Interviewer: The target is the PIK helical domain of mouse phosphatidylinositol 3-kinase C2 domain-containing subunit gamma: RTDHEEPPRECLKHIAKLSQKKSPLLLSEEKRRYLWFYRLYCNNENSSLPLVLGSAPGWDEETVSEMHAILRRWTFSHPWEALGLLTSRFPDQDIREVAVQQLDTLLTDELLDCLPQLVQAVKFEWNLESPLVELLPRRPLQSIRVAHCLYWLLRDAQGEAYFKSWYQELLAALQFC

The starting design is a 77-residue minibinder: PKFIKLGQLRDVLRKYLPKSTTNKIMKEFIDQFKIPNSDNSTMPAKPFVRQLILLVFEYYSGPNLEKVIEGLKKLAQ

The two are predicted to dock like this:
């Protein structure tokens, strides 16, 4: 018998309570350490992937490898749960790729609800060849409602000076669809 | 993927930016990504250099902007 026994029921209740938070940035360091320590017992029923990955103690190679292992075995209850992985907290391309794969399965109405956040998330990408940047022109080909909403969101986003050229390129790609 | 040290990033900023500006940028960078505040802390080079460049744009518009950006890009290569 090892000291790595299953956590008690109170621990599992605590994981679920901590996971009611909207953002990993809202957790204290003590609560983050708790979630990371019990990361193998976190799943789509008691937590969320953005919270578990956001609880990681850093970005060194060993920690990134463990984050990727969690990412690979995670089962999403609903694709929209991956939206939190596209924030500025997660610049890692493997994490963002999985998030985009999940979000690509959204129904049109669900995608429209997330679209403003997806447009803002473009500025957290490391270049214009990322999965998110490739997703945004593709889905409008399947729905005029998505294309219309995206057009106005991109028009508004061009007001941010540094990212103006990126949003202009996305807008151009949309217009030639 | 290539990993880089926090101290390498700080050194590039200190070379080209005022000390107070460097400290502000590095504090915000560390807090945003929950990086342990040690010069030996490591992170994947390309995505984190990209994020640091965005923070430089937010806090610095002086004459060394292009030089600090190029120095950071060289670290990520």
């Amino acid at each position: 018998r090892t000291d790595h026994e299953e956590p008690p029921r109170e621990c599992l209740k605590h994981i679920a309570k901590l996971s009611q938070k909207k953002s990993p940035l809202l957790l204290s360091e003590e609560k983050r350490r708790y979630l990371w320590f019990y990361r193998l017992y976190c799943n789509n029923e008691n937590s969320s992937l953005p919270l578990v990955l956001g609880s990681a103690p850093g970005w060194d190679e060993e920690t990134v490898s463990e984050m990727h292992a969690i990412l690979r075995r995670w089962t999403f209850s609903h694709p929209w749960e991956a939206l939190g992985l596209l924030t500025s907290r997660f610049p890692d391309q493997d994490i963002r790729e999985v998030a985009v794969q999940q979000l690509d399965t959204l129904l049109t109405d669900e995608l429209l609800d997330c679209l403003p956040q997806l447009v803002q998330a473009v500025k957290f990408e490391w270049n214009l060849e990322s999965p998110l940047v490739e997703l945004l022109p593709r889905r409008p080909l399947q729905s005029i409602r998505v294309a219309h909403c995206l057009y106005w969101l991109l028009r508004d986003a061009q007001g941010e000076a540094y990212f103006k050229s990126w949003y202009q390129e996305l807008l151009a790609a949309l217009q030639f669809c | 993927p290539k990993f880089i040290k926090l101290g390498q990033l700080r050194d590039v900023l200190r070379k080209y930016l005022p000390k107070s500006t460097t400290n502000k940028i590095m504090k915000e960078f560390i807090d945003q990504f929950k990086i342990p505040n040690s010069d030996n802390s490591t992170m994947p080079a390309k995505p984190f250099v990209r994020q640091l460049i965005l923070l430089v744009f937010e806090y610095y518009s002086g004459p060394n902007l292009e030089k600090v950006i190029e120095g950071l890009k060289k670290l990520a290569q």

Where do they meet?

Designer: Mostly along the target's loops. Binder F33 and F48 rest against target P91, with F48 and P44 also covering target W59. Binder T42 makes a backbone hydrogen bond with target D60, while binder helix 3 reaches target W126. All structures and outcomes here are computed, so every verdict reflects a prediction rather than a measurement.

Interviewer: What does I to D at position 35, in a binder loop, do?

Designer: It is expected to hurt badly. Binder I35 only grazes target W59, yet the variant has no reliable placement on the target. That contact hardly explains the loss; a charge replacing a hydrophobic side chain may disturb the loop itself. I35 stays.

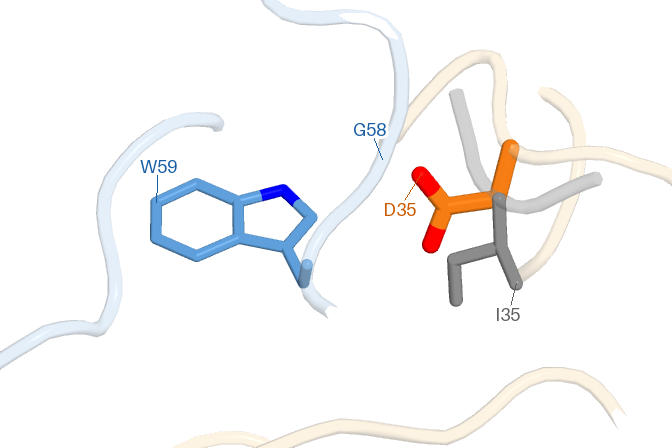
I to D at binder position 35, with the old side chain gray, the new one orange, and target G58 and W59 blue. In every panel, a dashed line is a polar contact in that particular model; the text goes by what most predictions agree on, which may be fewer bonds.

Interviewer: And F to W at position 48, in helix 3?

Designer: Predicted binding is about the same. The larger ring keeps target W59 and P91 and adds D92, while binder K46 and R50 pick up contacts. Either aromatic seems to cover this patch adequately, and the baseline keeps F48.

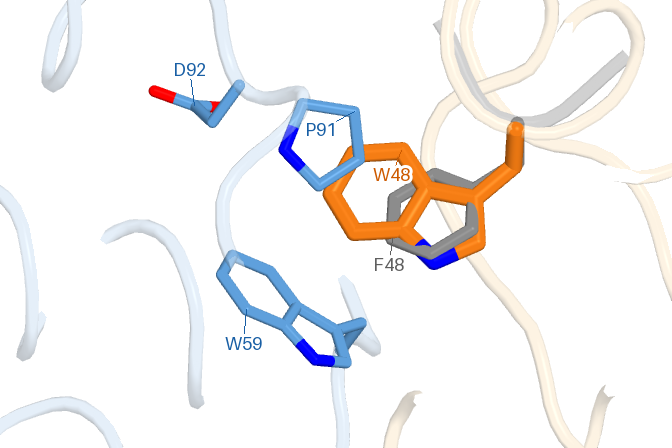
F to W at position 48, with target W59, P91 and D92.

Interviewer: What about P to W at position 47 with Q to M at position 51?

Designer: Together they make little predicted difference, and neither is kept. In helix 3, binder W47 extends from target P91 to D92 and Q93, while M51 loses glutamine's hydrogen bond to the target F124 backbone. A gain and a loss could be cancelling, or both could be minor.

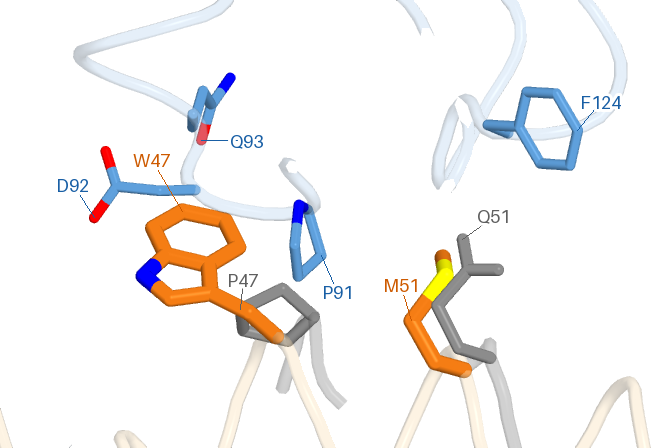
P to W at position 47 and Q to M at position 51, with target P91, D92, Q93 and F124.

Interviewer: On the strands, how do F to H at position 3 and T to Y at position 42 fare?

Designer: That variant is predicted to bind more weakly and is dropped. Binder H3 hydrogen-bonds to target E61 but loses phenylalanine's packing against D60. Binder Y42 preserves the backbone bond, and P44 leaves target V64. Reduced nonpolar packing may be responsible, though neither edit is isolated.

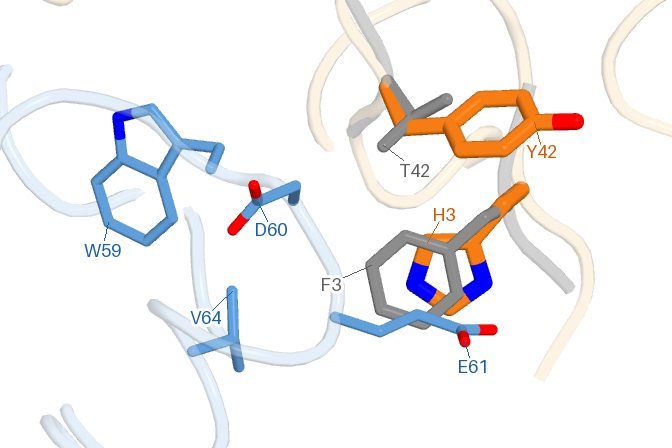
F to H at position 3 and T to Y at position 42, with target D60, E61 and V64.

Interviewer: And M to Q at position 43 with R to M at position 50?

Designer: No real change is expected, so the baseline stands. On binder strand 2, Q43 skims target W59 just as methionine does. Binder M50 keeps target W126 and adds W166, a reasonable setting for a nonpolar chain, while binder Q32 loses its hydrogen bond to target S88.

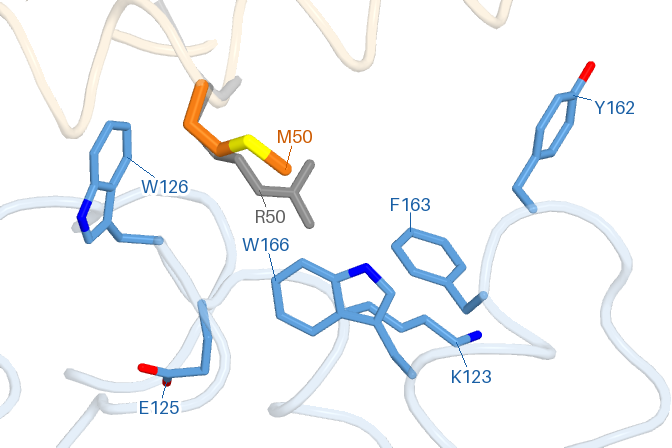
R to M at position 50, with target E125, W126 and W166.

Interviewer: What happens with K to I at position 34, in the loop?

Designer: It is expected to help, and becomes the baseline. Both side chains lie against target R32 and R89. Lysine brings a positive charge to those arginines, so isoleucine plausibly keeps the packing while removing repulsion. Binder R50 also gains a hydrogen bond to the target W126 backbone.

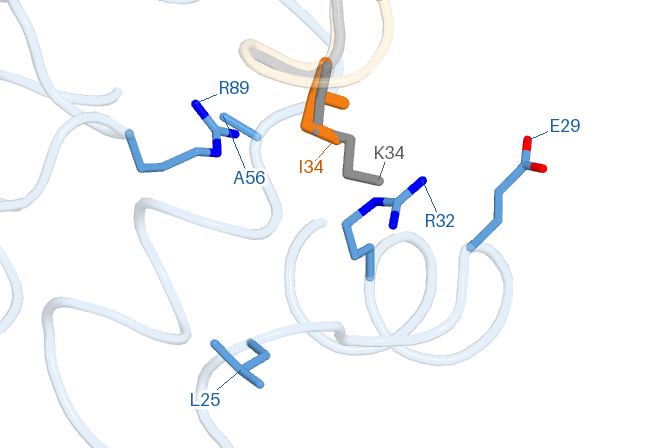
K to I at position 34, with target R32, A56 and R89.

Interviewer: And I to L at position 34?

Designer: This variant is predicted to bind more tightly still, so L34 is carried forward. It touches the same target residues, R32 and R89, so the contacts don't explain the gain. Leucine's different branching may suit the loop in this version of the binder.

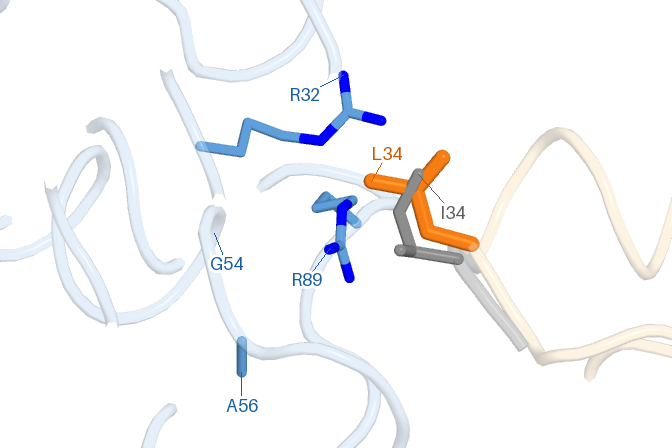
I to L at position 34, with target R32, G54, A56 and R89.

Interviewer: What comes of F to N at position 3 with T to H at position 42?

Designer: Much weaker binding is predicted, and both are discarded. No dependable complex emerges, so the new contacts are unknown. As with the earlier pair here, losing binder F3's ring beside target D60 and E61 may matter, but so may losing threonine, which favors strands.

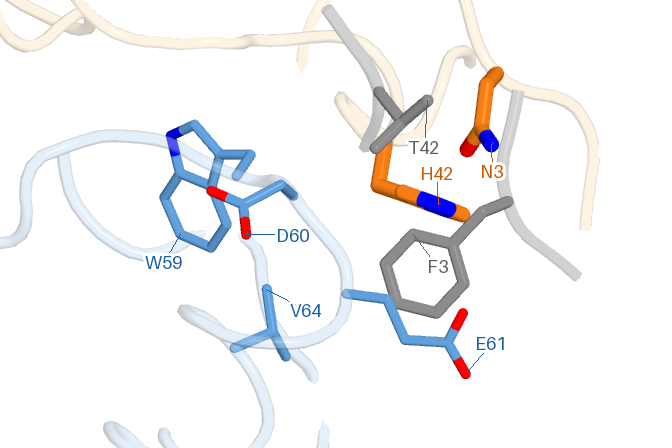
F to N at position 3 and T to H at position 42, with target W59, D60, E61 and V64.

Interviewer: How about M to W at position 43?

Designer: It is expected to hurt severely, so M43 remains. Methionine scarcely reaches target W59, yet tryptophan leaves the binder's placement uncertain. Perhaps the bulky ring disrupts the binder's own packing around strand 2.

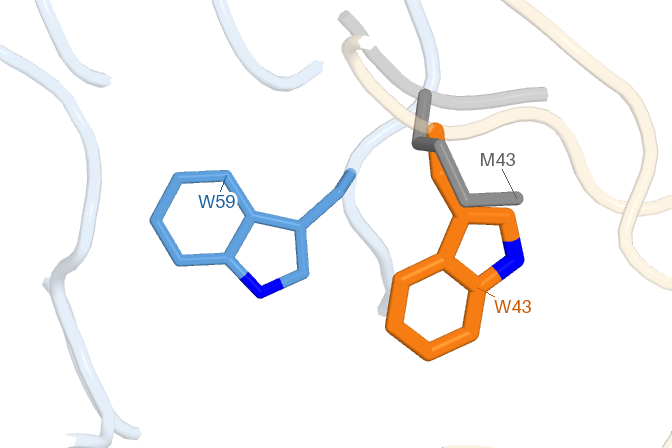
M to W at position 43, with target W59.

Interviewer: What does Q to F at position 51 do?

Designer: The prediction hardly moves, and Q51 stays. Glutamine rests on target P91, whereas phenylalanine only brushes target S88. That suggests this side chain contributes little to holding the complex together.

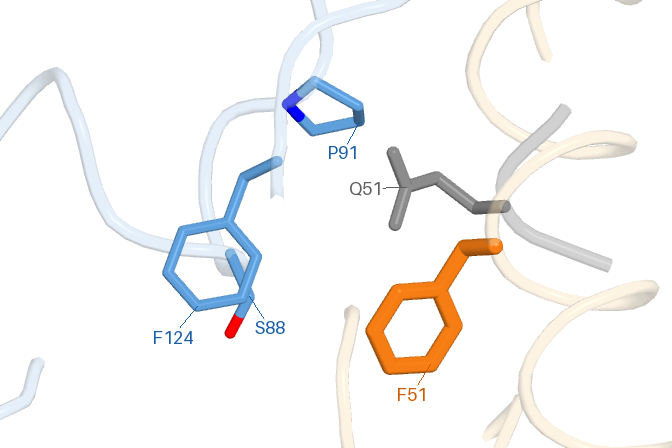
Q to F at position 51, with target S88, P91 and F124.

Interviewer: And P to F at position 47?

Designer: The variant is predicted to bind far more weakly and is set aside. Binder P47 sits against target P91; with phenylalanine there is no trustworthy arrangement to inspect. Bulk alone is a poor explanation, since tryptophan is tolerated here alongside M51 in an earlier baseline. The cause is unclear.

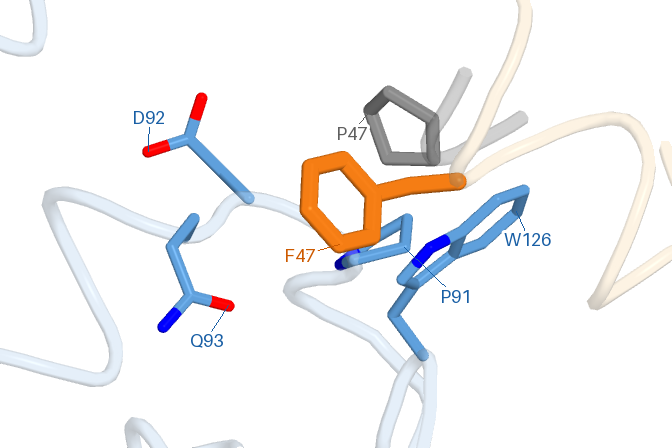
P to F at position 47, with target P91, D92, Q93 and W126.

Interviewer: In helix 2, what about Q to M at position 32?

Designer: Expected binding stays level, and the edit isn't kept. Methionine gives up the hydrogen bond to target S88 and barely reaches R89, while binder I53 and L54 settle against target W126. Either that bond is dispensable or the new packing compensates.

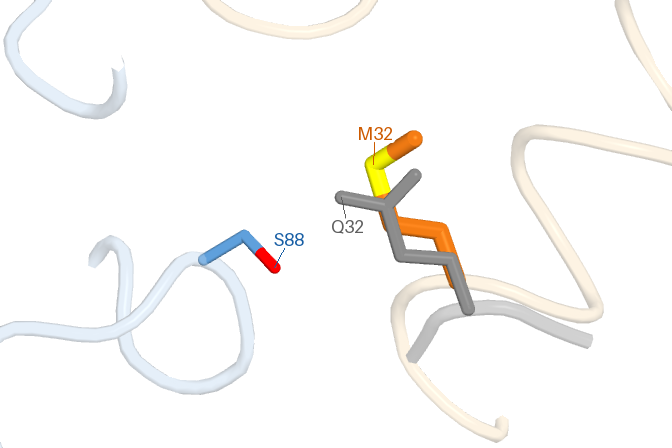
Q to M at binder position 32, with target S88.

Interviewer: How does M to L at position 43 fare?

Designer: It is expected to hurt, so the baseline holds. Leucine has the same marginal contact with target W59. Elsewhere, binder Q32 switches hydrogen-bond partners and R50 loses target E125. The effect looks indirect: position 43 may prefer a flexible chain like methionine or glutamine to leucine or tryptophan.

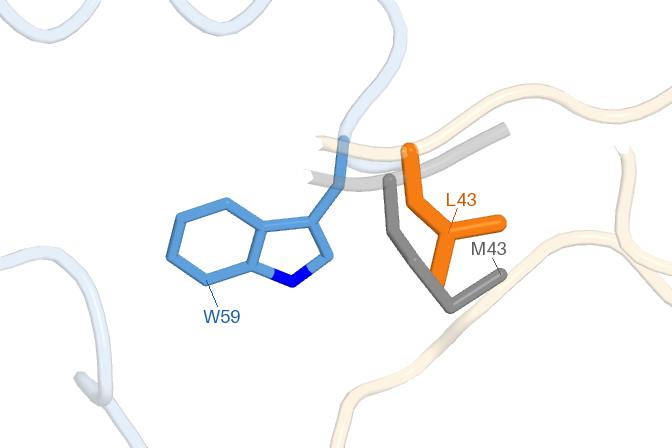
M to L at position 43, with target W59.

Interviewer: And its strand neighbor, P to Y at position 44?

Designer: Predicted binding falls sharply, and P44 is retained. Proline nestles against target V64, while the tyrosine variant finds no convincing fit. A compact nonpolar residue may be needed here, or proline's restraint on the backbone may matter.

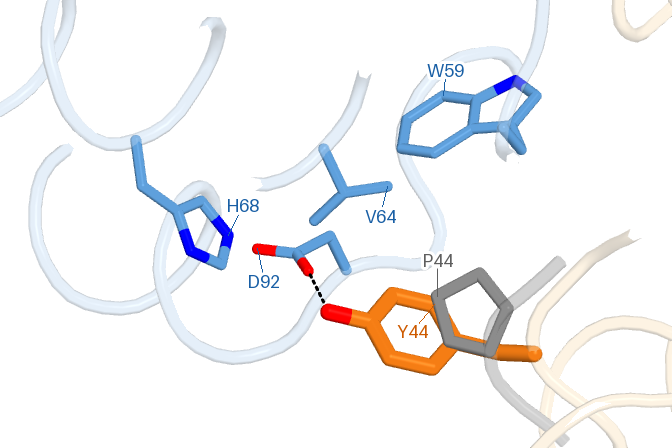
P to Y at position 44, with target W59, V64, H68 and D92.

Interviewer: What follows from R to A at position 50?

Designer: It is predicted to be roughly neutral and isn't adopted. Alanine still touches target W126 but loses arginine's hydrogen bonds to the backbone of target E125 and W126. Those bonds apparently bring little net benefit, perhaps because ordering a long side chain has a cost.

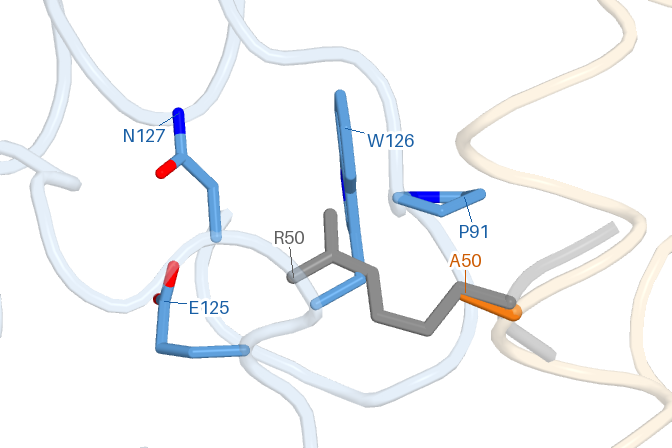
R to A at position 50, with target P91, E125, W126 and N127.

Interviewer: And R to Q at position 50 with F to R at position 57, both in helix 3?

Designer: The pair is expected to help, giving a new baseline. Binder Q50 keeps target W126 without arginine's hydrogen bonds, and R57 only skims target Y162, which F57 packs against. These thinner contacts don't account for the improvement, and neither edit can be credited alone.

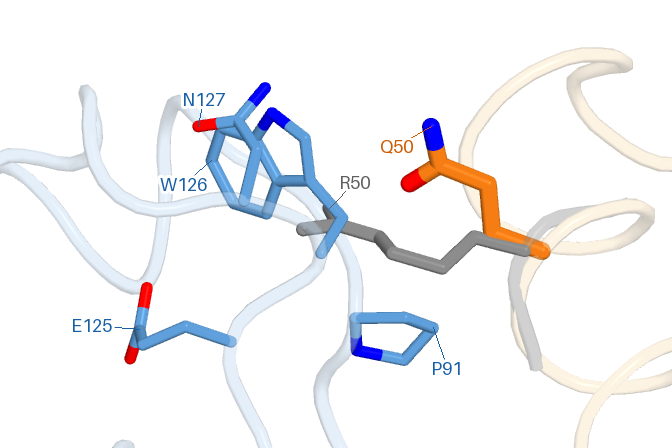
R to Q at position 50, with target P91, E125, W126 and N127.

Interviewer: What about F to R at position 3 with P to K at position 44?

Designer: Weaker binding is predicted, so neither is kept. Binder R3 hydrogen-bonds to the target W59 backbone, and K44 forms salt bridges with target D92 and D94. But both positions lose target V64, and position 44 also loses W59. The polar gains may not repay the lost hydrophobic packing.

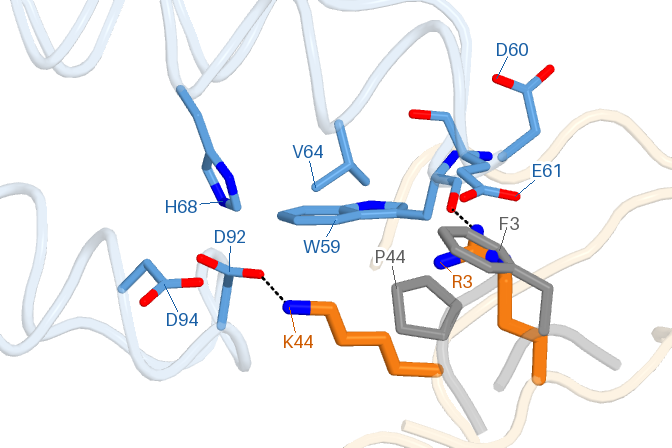
F to R at position 3 and P to K at position 44, with target W59, V64, D92 and D94.

Interviewer: And L to I at position 34?

Designer: Predicted binding is essentially unchanged, and L34 stays. Isoleucine keeps target R89 but loses R32, while binder F33 gains a backbone hydrogen bond to target R89. Leucine's earlier advantage therefore seems to depend on the rest of the binder.

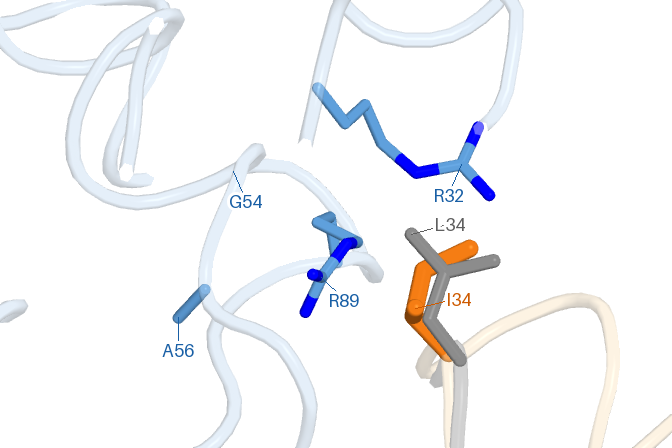
L to I at position 34, with target R32, G54, A56 and R89.

Interviewer: Which design comes out best overall?

Designer: The one with K to L at position 34, R to Q at position 50 and F to R at position 57: PKFIKLGQLRDVLRKYLPKSTTNKIMKEFIDQFLIPNSDNSTMPAKPFVQQLILLVREYYSGPNLEKVIEGLKKLAQ

It is predicted to bind far more tightly than the starting design, and its interface is modelled with confidence.

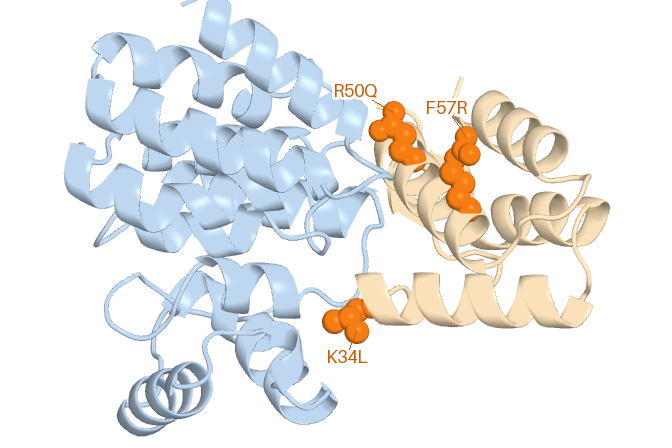
The whole final complex, with the target pale blue, the binder pale orange, and side chains that differ from the start as orange spheres.

Interviewer: So what does this target want from a binder?

Designer: The predictions favor nonpolar cover over target W59, V64 and P91, supplied by aromatic residues at binder positions 3, 33 and 48 and prolines at 44 and 47. Backbone hydrogen bonds accompany that packing, from binder Q32, F33 and T42 to target R89, W59 and D60 respectively.

The clearest preference is for an uncharged aliphatic residue, leucine or isoleucine, over lysine at binder position 34, beside target R32 and R89. Near target W126 and Y162, binder Q50 and R57 are favored as a pair, although position 50 accepts several side chains, as does 51.

The predictions argue against aspartate at binder position 35, tryptophan or leucine at 43, tyrosine at 44 and phenylalanine at 47. They also discourage trading the packing of binder F3 and P44 for polar contacts. Extra contacts alone don't ensure tighter predicted binding, and residues with hardly any, such as binder I35 and M43, can still be worth keeping.